# Residue replacements in a nanobody against PqqD

The target was pyrroloquinoline quinone biosynthesis protein PqqD, from the FCB group.

Target sequence: MEKLEYAKGVVFRREPAGGILFNIDTGDLQVTEGVAFGICDMIDSGKNRAEILSELKKHYPEEQGLEQDLDDFIKELKEKGALV

Starting nanobody, numbered sequentially along the chain: EVQLVESGGGLVQPGGSLRLSCAASGRLLLMYKFGWFRQAPGKGRELVASIYDDGITKYYPDSVEGRFTISRDNAKRMVYLQMNSLRAEDTAVYYCAAVSSVRTPGEEYYWGQGTQVTVSS

Backbone model:
């Protein structure tokens, strides 16, 4: 059970077409849409990795590689400084 | 990160068919749109088909509508372009492209290296 938290100064904002991750300290901005929006929304709502993966499996029950795709996305967000 | 590799190009007679393939690696479920573009000599790149992450929503410009079909197979991590009723005007380098579900504004596409399609008698 791995907790996921946005880094200090990073905010997630919901927009009509998707979401925005914004670092208020650096000005770095990322646009999220589709599945990435859903993952970021769940992180903002306090879901951990296991809960997010469970939710993805409900929506994509026949999709292979969900766990690897989620882990790759989490790694990318950490590398960009959005997650701690 | 994301890599796109096109295949299936070649020489074909007018009226013929080709099926282009794009092998995609990396985080495919996090790509909200795939597209095929083409670039003829002396011209800019032009979108010829796109498909969204729902696998259903597709777009074609008038120049190829009814002749080209984009599809995807998530299990094989492949995107396809079926090209029928080919014309000399379809001669171009064809590129597979993808738009990430998370991106910096102004970043456009991940691009493949392209595959040549030549329609000639």
């Amino acid at each position: 059970m791995e907790k996921l938290e946005y880094a200090k100064g990073v905010v997630f904002r919901r927009e009509p077409a998707g979401g925005i991750l914004f670092n208020i300290d650096t000005g770095d901005l990322q646009v999220t849409e589709g599945v990435a929006f859903g993952i970021c929304d769940m992180i903002d709502s306090g879901k951990n990795r296991a809960e997010i993966l469970s939710e993805l499996k409900k929506h994509y029950p026949e999709e292979q590689g969900l766990e690897q795709d989620l882990d790759d996305f989490i790694k990318e967000l950490k590398e960009k400084g959005a997650l701690v | 990160e994301v890599q796109l590799v096109e295949s299936g190009g070649g020489l074909v007679q007018p009226g013929g068919s080709l099926r282009l393939s794009c092998a995609a690696s990396g985080r495919l479920l996090l790509m909200y749109k795939f597209g095929w573009f083409r670039q003829a000599p002396g011209k800019g790149r032009e979108l010829v088909a796109s498909i969204y992450d729902d696998g259903i929503t597709k777009y074609y410009p008038d120049s190829v509508e009814g002749r080209f079909t984009i599809s995807r197979d998530n299990a094989k991590r492949m995107v396809y372009l079926q090209m029928n009723s080919l014309r000399a005007e379809d001669t171009a380098v064809y590129y597979c492209a993808a738009v990430s579900s998370v991106r910096t504004p102004g970043e456009e596409y991940y691009w493949g290296q392209g595959t040549q399609v030549t329609v000639s008698s």

All structures and binding outcomes here were predictions, with no affinity measurements behind them.

1. When T104S was applied in CDR3, predicted binding stayed about the same. The threonine had hydrogen-bonded to Q30 on a target strand. Serine kept that bond and added one through its backbone, which suggested that the threonine's methyl group contributed little. The starting design remained the running best.

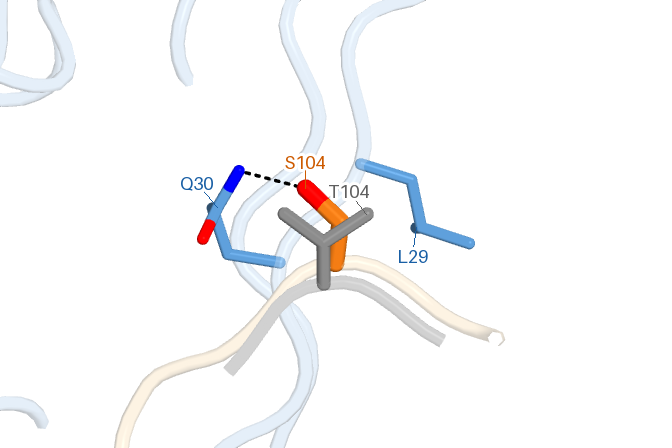
T104S beside target L29 and Q30, with the old side chain in gray, the new one in orange and the target's residues in blue. In every panel, a dashed line is a polar contact in that particular model; a bond that most other predictions lack is treated as absent in the text.

2. L29D, in CDR1, left the nanobody a weaker predicted binder and was dropped. The leucine had only grazed target D69, and the variant could not be placed on the target with confidence. A carboxylate near this acidic helix might have been repelled, but the leucine could equally have mattered for the shape of its own loop.

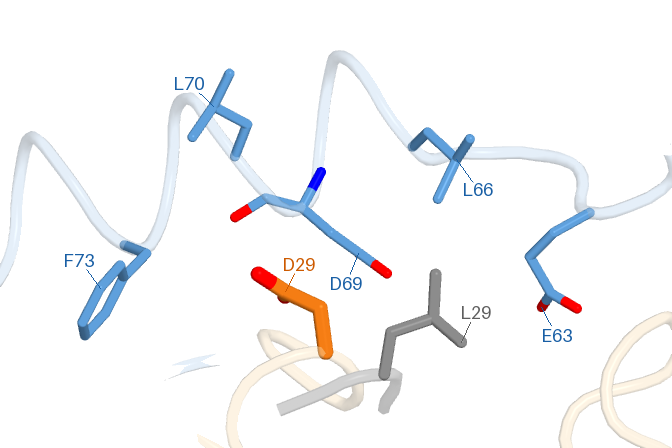
L29D laid onto the earlier design's pose, with target E63, L66, D69, L70 and F73.

3. Once L30I/Y32I/T104A was made, the modelled interaction was undermined, and no reliable pose emerged. In the running best, binder L30 in CDR1 rested against target V35, binder Y32 had no consistent partner, and binder T104 bonded to target Q30. Alanine removed a hydroxyl, and the β-branched isoleucines may have strained CDR1, but the effects could not be separated. None was kept.

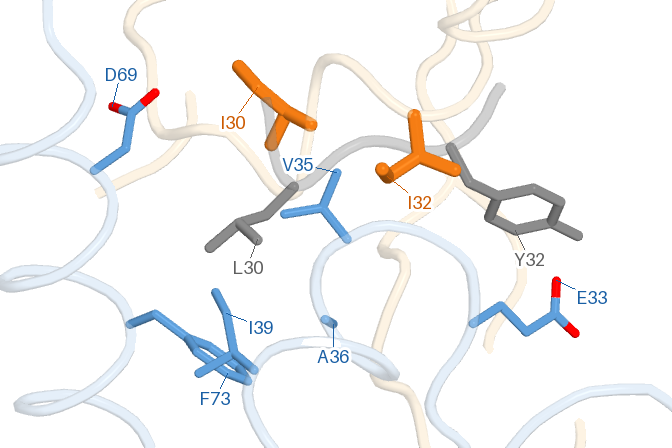
L30I and Y32I laid onto the earlier design's pose, with target E33, V35, A36, I39, D69 and F73.

4. When L28P/D53S/V102L was applied, computed binding was essentially unchanged. Proline in CDR1 packed against target D69, which the leucine had hardly reached. In CDR2, D53 had only skimmed target G34 and V35, whereas serine hydrogen-bonded to target E33 and the backbone of V35. In CDR3, leucine extended the valine's contacts with target T32 and F73 to E76 and L77. Binder L30 and S101 also gained contacts, but binder R103 lost its salt bridge to target E33. The added contacts brought no net benefit, and the running best stood.

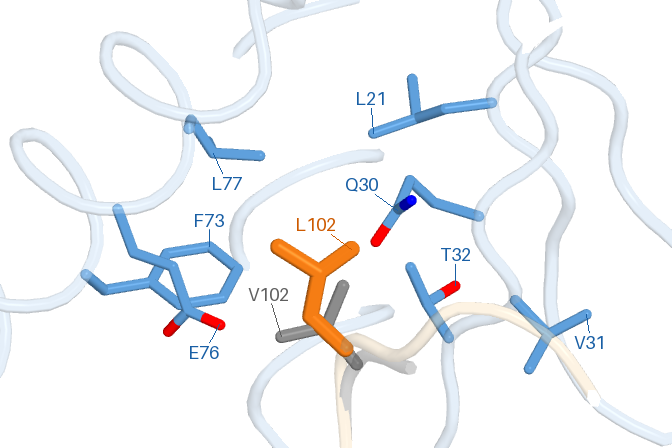
V102L among target L21, Q30, V31, T32, F73, E76 and L77.

5. L29M made for a weaker binder in the prediction and was discarded. As with aspartate, a residue that scarcely touched target D69 was exchanged and the pose became uncertain. Methionine is neutral and hydrophobic, so charge could not account for both results. The leucine's shape may have supported CDR1, although its target contacts did not explain the sensitivity.

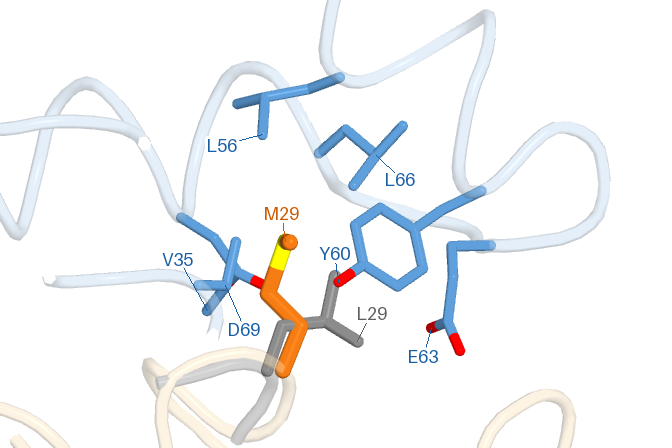
L29M near target V35, L56, Y60, E63, L66 and D69.

6. Once L28W was made, the predicted interaction was preserved at about the level of the running best. Where leucine had merely brushed target D69, the indole lay against target L56, L66 and D69, and binder L30 picked up target E63. There was evidently room for a large ring, but filling it brought no clear gain, and it was not retained.

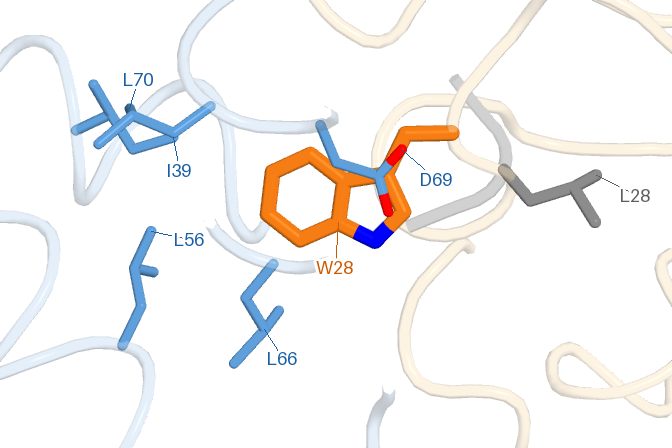
L28W with target I39, L56, L66, D69 and L70.

7. When L28G was applied, modelled binding strengthened. The leucine's marginal contact with target D69 gave way to a hydrogen bond from the glycine backbone to target D72. Glycine can adopt backbone angles that are difficult for other residues, so it may have let CDR1 settle against the helix in a way that leucine, proline and tryptophan did not. This variant became the running best.

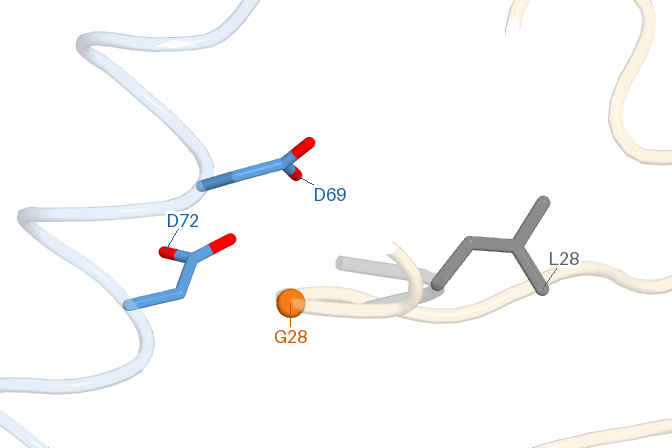
L28G beside target D69 and D72, with the old binder laid onto the new pose.

8. D53P left the design a weaker predicted binder and was set aside. In the running best, this CDR2 aspartate now packed on target G34 and V35 and hydrogen-bonded to the backbone of V35 and A36, where a helix begins. With proline there was no trustworthy pose. Exposed amides at the start of a helix suit a carboxylate, or a hydroxyl like that of the serine tried earlier. Proline offered neither and may also have distorted the loop.

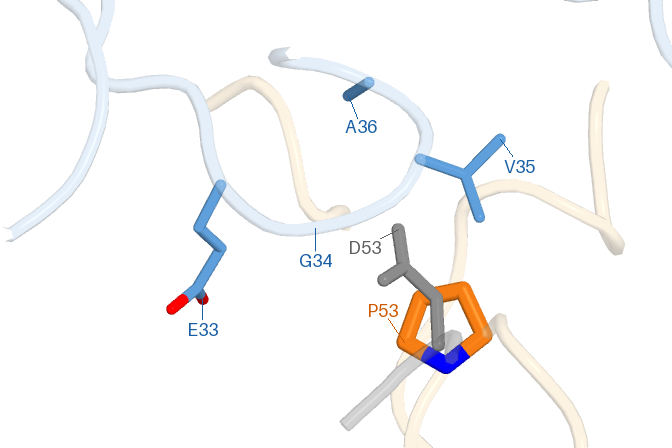
D53P facing target E33, G34, V35 and A36.

9. Once S101H/V102A/R103A was made in CDR3, the computed interaction held roughly level. Histidine kept the serine's main-chain hydrogen bond with target E33 and packed on E33 and G34. Alanine at 102 retained target F73 and gained a backbone bond to Q30, but gave up T32 and L77. Alanine at 103 lost the arginine's salt bridge to target E33 and its packing and main-chain bond with V31. CDR1 also shifted, with binder R27 forming a salt bridge to target D72 and the backbone bond of binder G28 moving from D72 to D69. Gains may have offset losses, and the running best was unchanged.

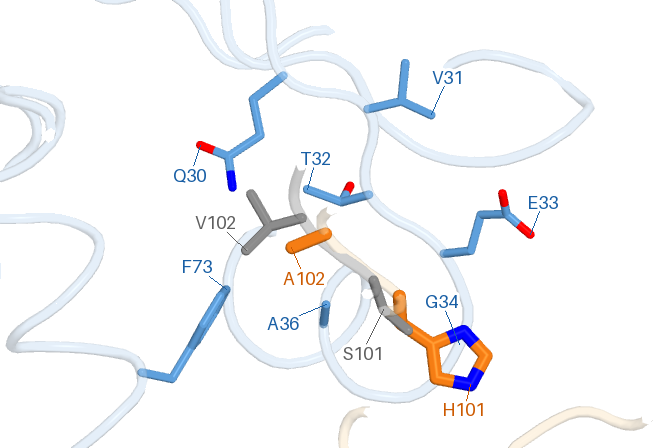
V102A and S101H with target Q30, V31, T32, E33, G34, A36 and F73.

10. When M31L was applied in CDR1, predicted binding improved. Methionine had spread across target V35, A36, I39, D69 and F73, while leucine concentrated on the hydrophobic V35, I39 and F73. A shorter, less flexible side chain plausibly fitted this patch between helices at a lower entropic cost, even though it touched less. The replacement joined L28G in the running best.

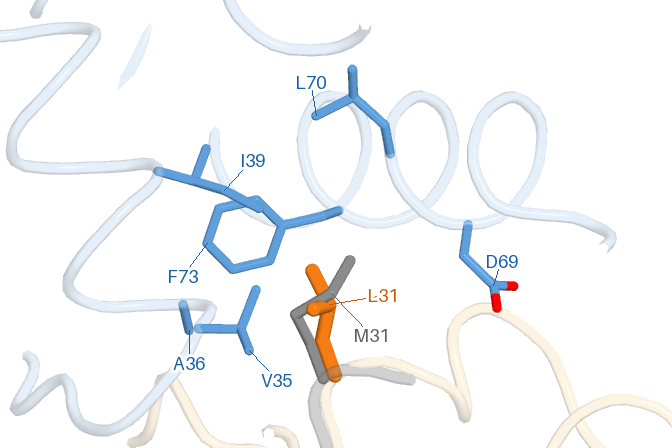
M31L among target V35, A36, I39, D69, L70 and F73.

11. R27N, in CDR1, gave a weaker binder by prediction and was not kept. The arginine had formed a salt bridge with target D72, despite lying near the like charge of target K75. The short, neutral asparagine found no stable partner. The backbone bonds from binder G28 to target D72 and from binder T104 to target Q30 also disappeared, as did the packing of binder V102 on target L77. The long cationic side chain thus seemed to help seat the whole nanobody.

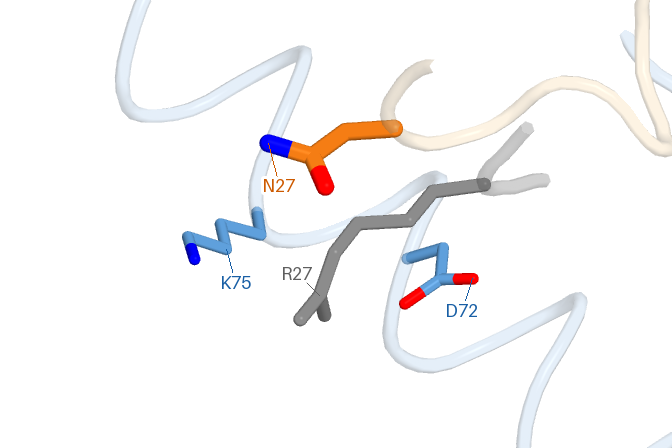
R27N beside target D72 and K75.

12. Once D54E was made in CDR2, the modelled interaction was weakened. Aspartate had been in only glancing contact with target V35 and Y60. Glutamate reached far enough to pack on Y60, but brought its charge close to target E63, and binder D53 lost its packing on V35 and its bond to the A36 backbone. Repulsion and the disturbed neighbour probably outweighed new packing by binder L30, L31 and Y52. The aspartate stayed.

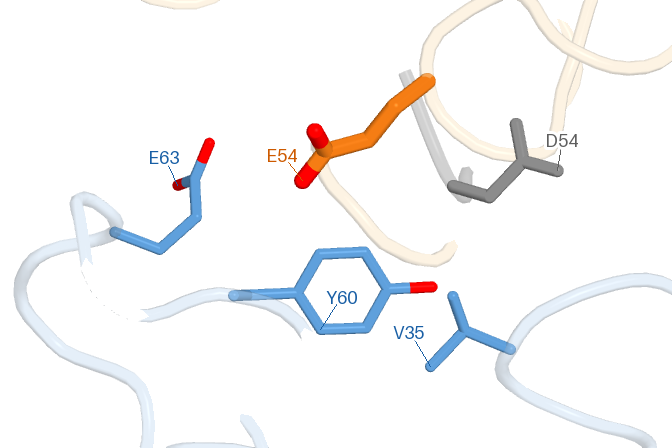
D54E with target V35, Y60 and E63.

13. When Y32L/Y52H/T104S was applied, computed binding became stronger, and all three replacements entered the running best. Binder position 32 had no steady target contact before or after, histidine in CDR2 packed on target E33 as tyrosine had, and serine kept the threonine's bonds to target Q30. The differences lay elsewhere: binder R27 gained a salt bridge to target E76 and escaped K75, binder L30 and L31 gained target V35 and A36 respectively, and binder P105 lost target V31. This suggested a small reseating, which could not be credited to any single replacement.

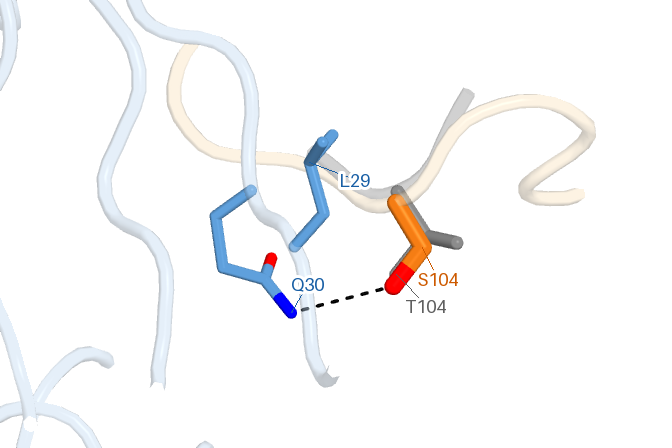
T104S beside target L29 and Q30.

14. H52S left the nanobody a stronger predicted binder and was carried forward. Histidine had packed on target E33, whereas serine made no lasting contact, so the contacts did not explain the gain. Removing a ring may have eased crowding beside the target's E33–G34 loop.

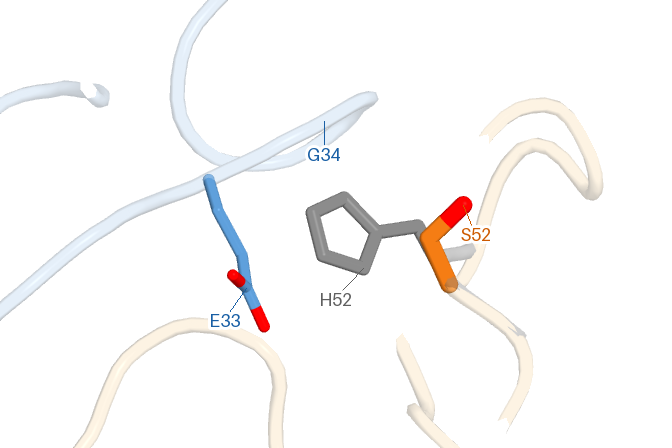
H52S near target E33 and G34.

15. Once G28E/S101T/V102K was made, the predicted interaction was severely undermined, with no credible pose, and the variant was rejected. By this stage binder G28 lay only lightly against target D69 and D72, and binder S101 still paired with the backbone of target E33. Binder V102 packed on target Q30, T32, F73, E76 and L77, with a backbone bond to K80. Glutamate beside acidic residues and lysine in a largely hydrophobic site were both plausible causes, and β-branching at 101 could have contributed, but none was isolated.

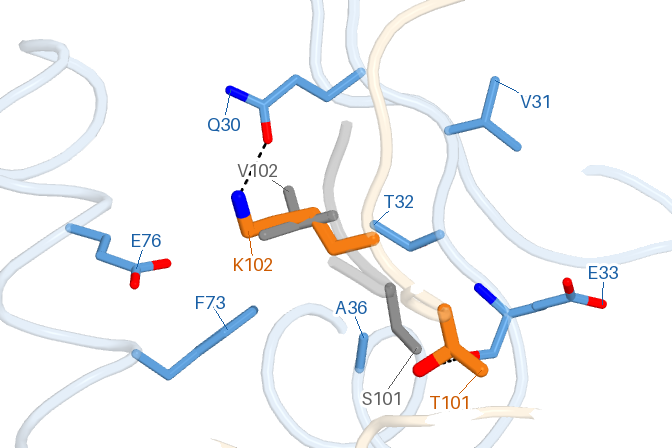
V102K and S101T with target Q30, V31, T32, E33, A36, F73 and E76.

16. When S104T was applied, modelled binding was little changed. Serine had bonded to target Q30 through its backbone, and threonine also hydrogen-bonded to Q30, although binder S101 lost its main-chain bond to target E33. As in the first variant, the two residues were nearly interchangeable, so the earlier triple replacement probably owed its gain to position 32, position 52 or the combination. Serine was retained.

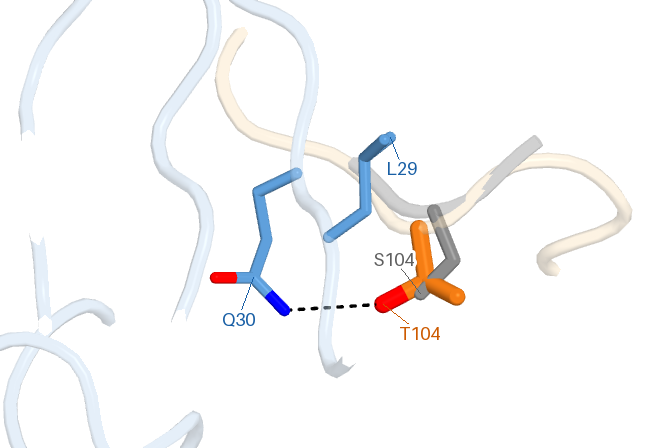
S104T beside target L29 and Q30.

The overall best was variant 14, which differed from the start by L28G/M31L/Y32L/Y52S/T104S. It had a confidently modelled interface and was predicted to bind far better than the starting nanobody.

Final sequence: EVQLVESGGGLVQPGGSLRLSCAASGRGLLLLKFGWFRQAPGKGRELVASISDDGITKYYPDSVEGRFTISRDNAKRMVYLQMNSLRAEDTAVYYCAAVSSVRSPGEEYYWGQGTQVTVSS

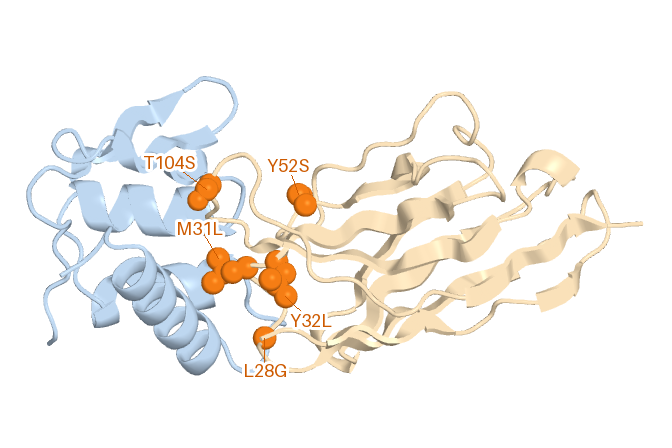
The whole final complex, with the target in pale blue, the binder in pale orange and the side chains that differ from the start as orange spheres.

The predictions favored compact hydrophobic side chains on the target's helical patch: binder L31 on V35, A36, I39 and F73, binder L30 beside it on V35, and binder V102 between T32, F73 and L77. Along the target's strand and the adjoining loop, they favored main-chain pairing from binder S101 and R103 to E33 and V31, with serine or threonine at 104 beside Q30. Polar anchors surrounded this core. Binder D53 bonded to the start of the V35 helix, and the long, positive R27 reached target D72 or E76. In the final model, binder K33 and R103 also formed salt bridges with target E33, as did binder E107 with target K80, although R103 had been replaced without net loss in one combination.

Small residues were preferred at binder positions 28 and 52, leucine at 29 and the shorter acid at 54. The predictions argued against proline at 53, losing the charge at 27, extending a carboxylate toward target E63 and, less certainly, placing charges at 28 or 102. Extra bulk at position 28 added contacts without improving predicted binding.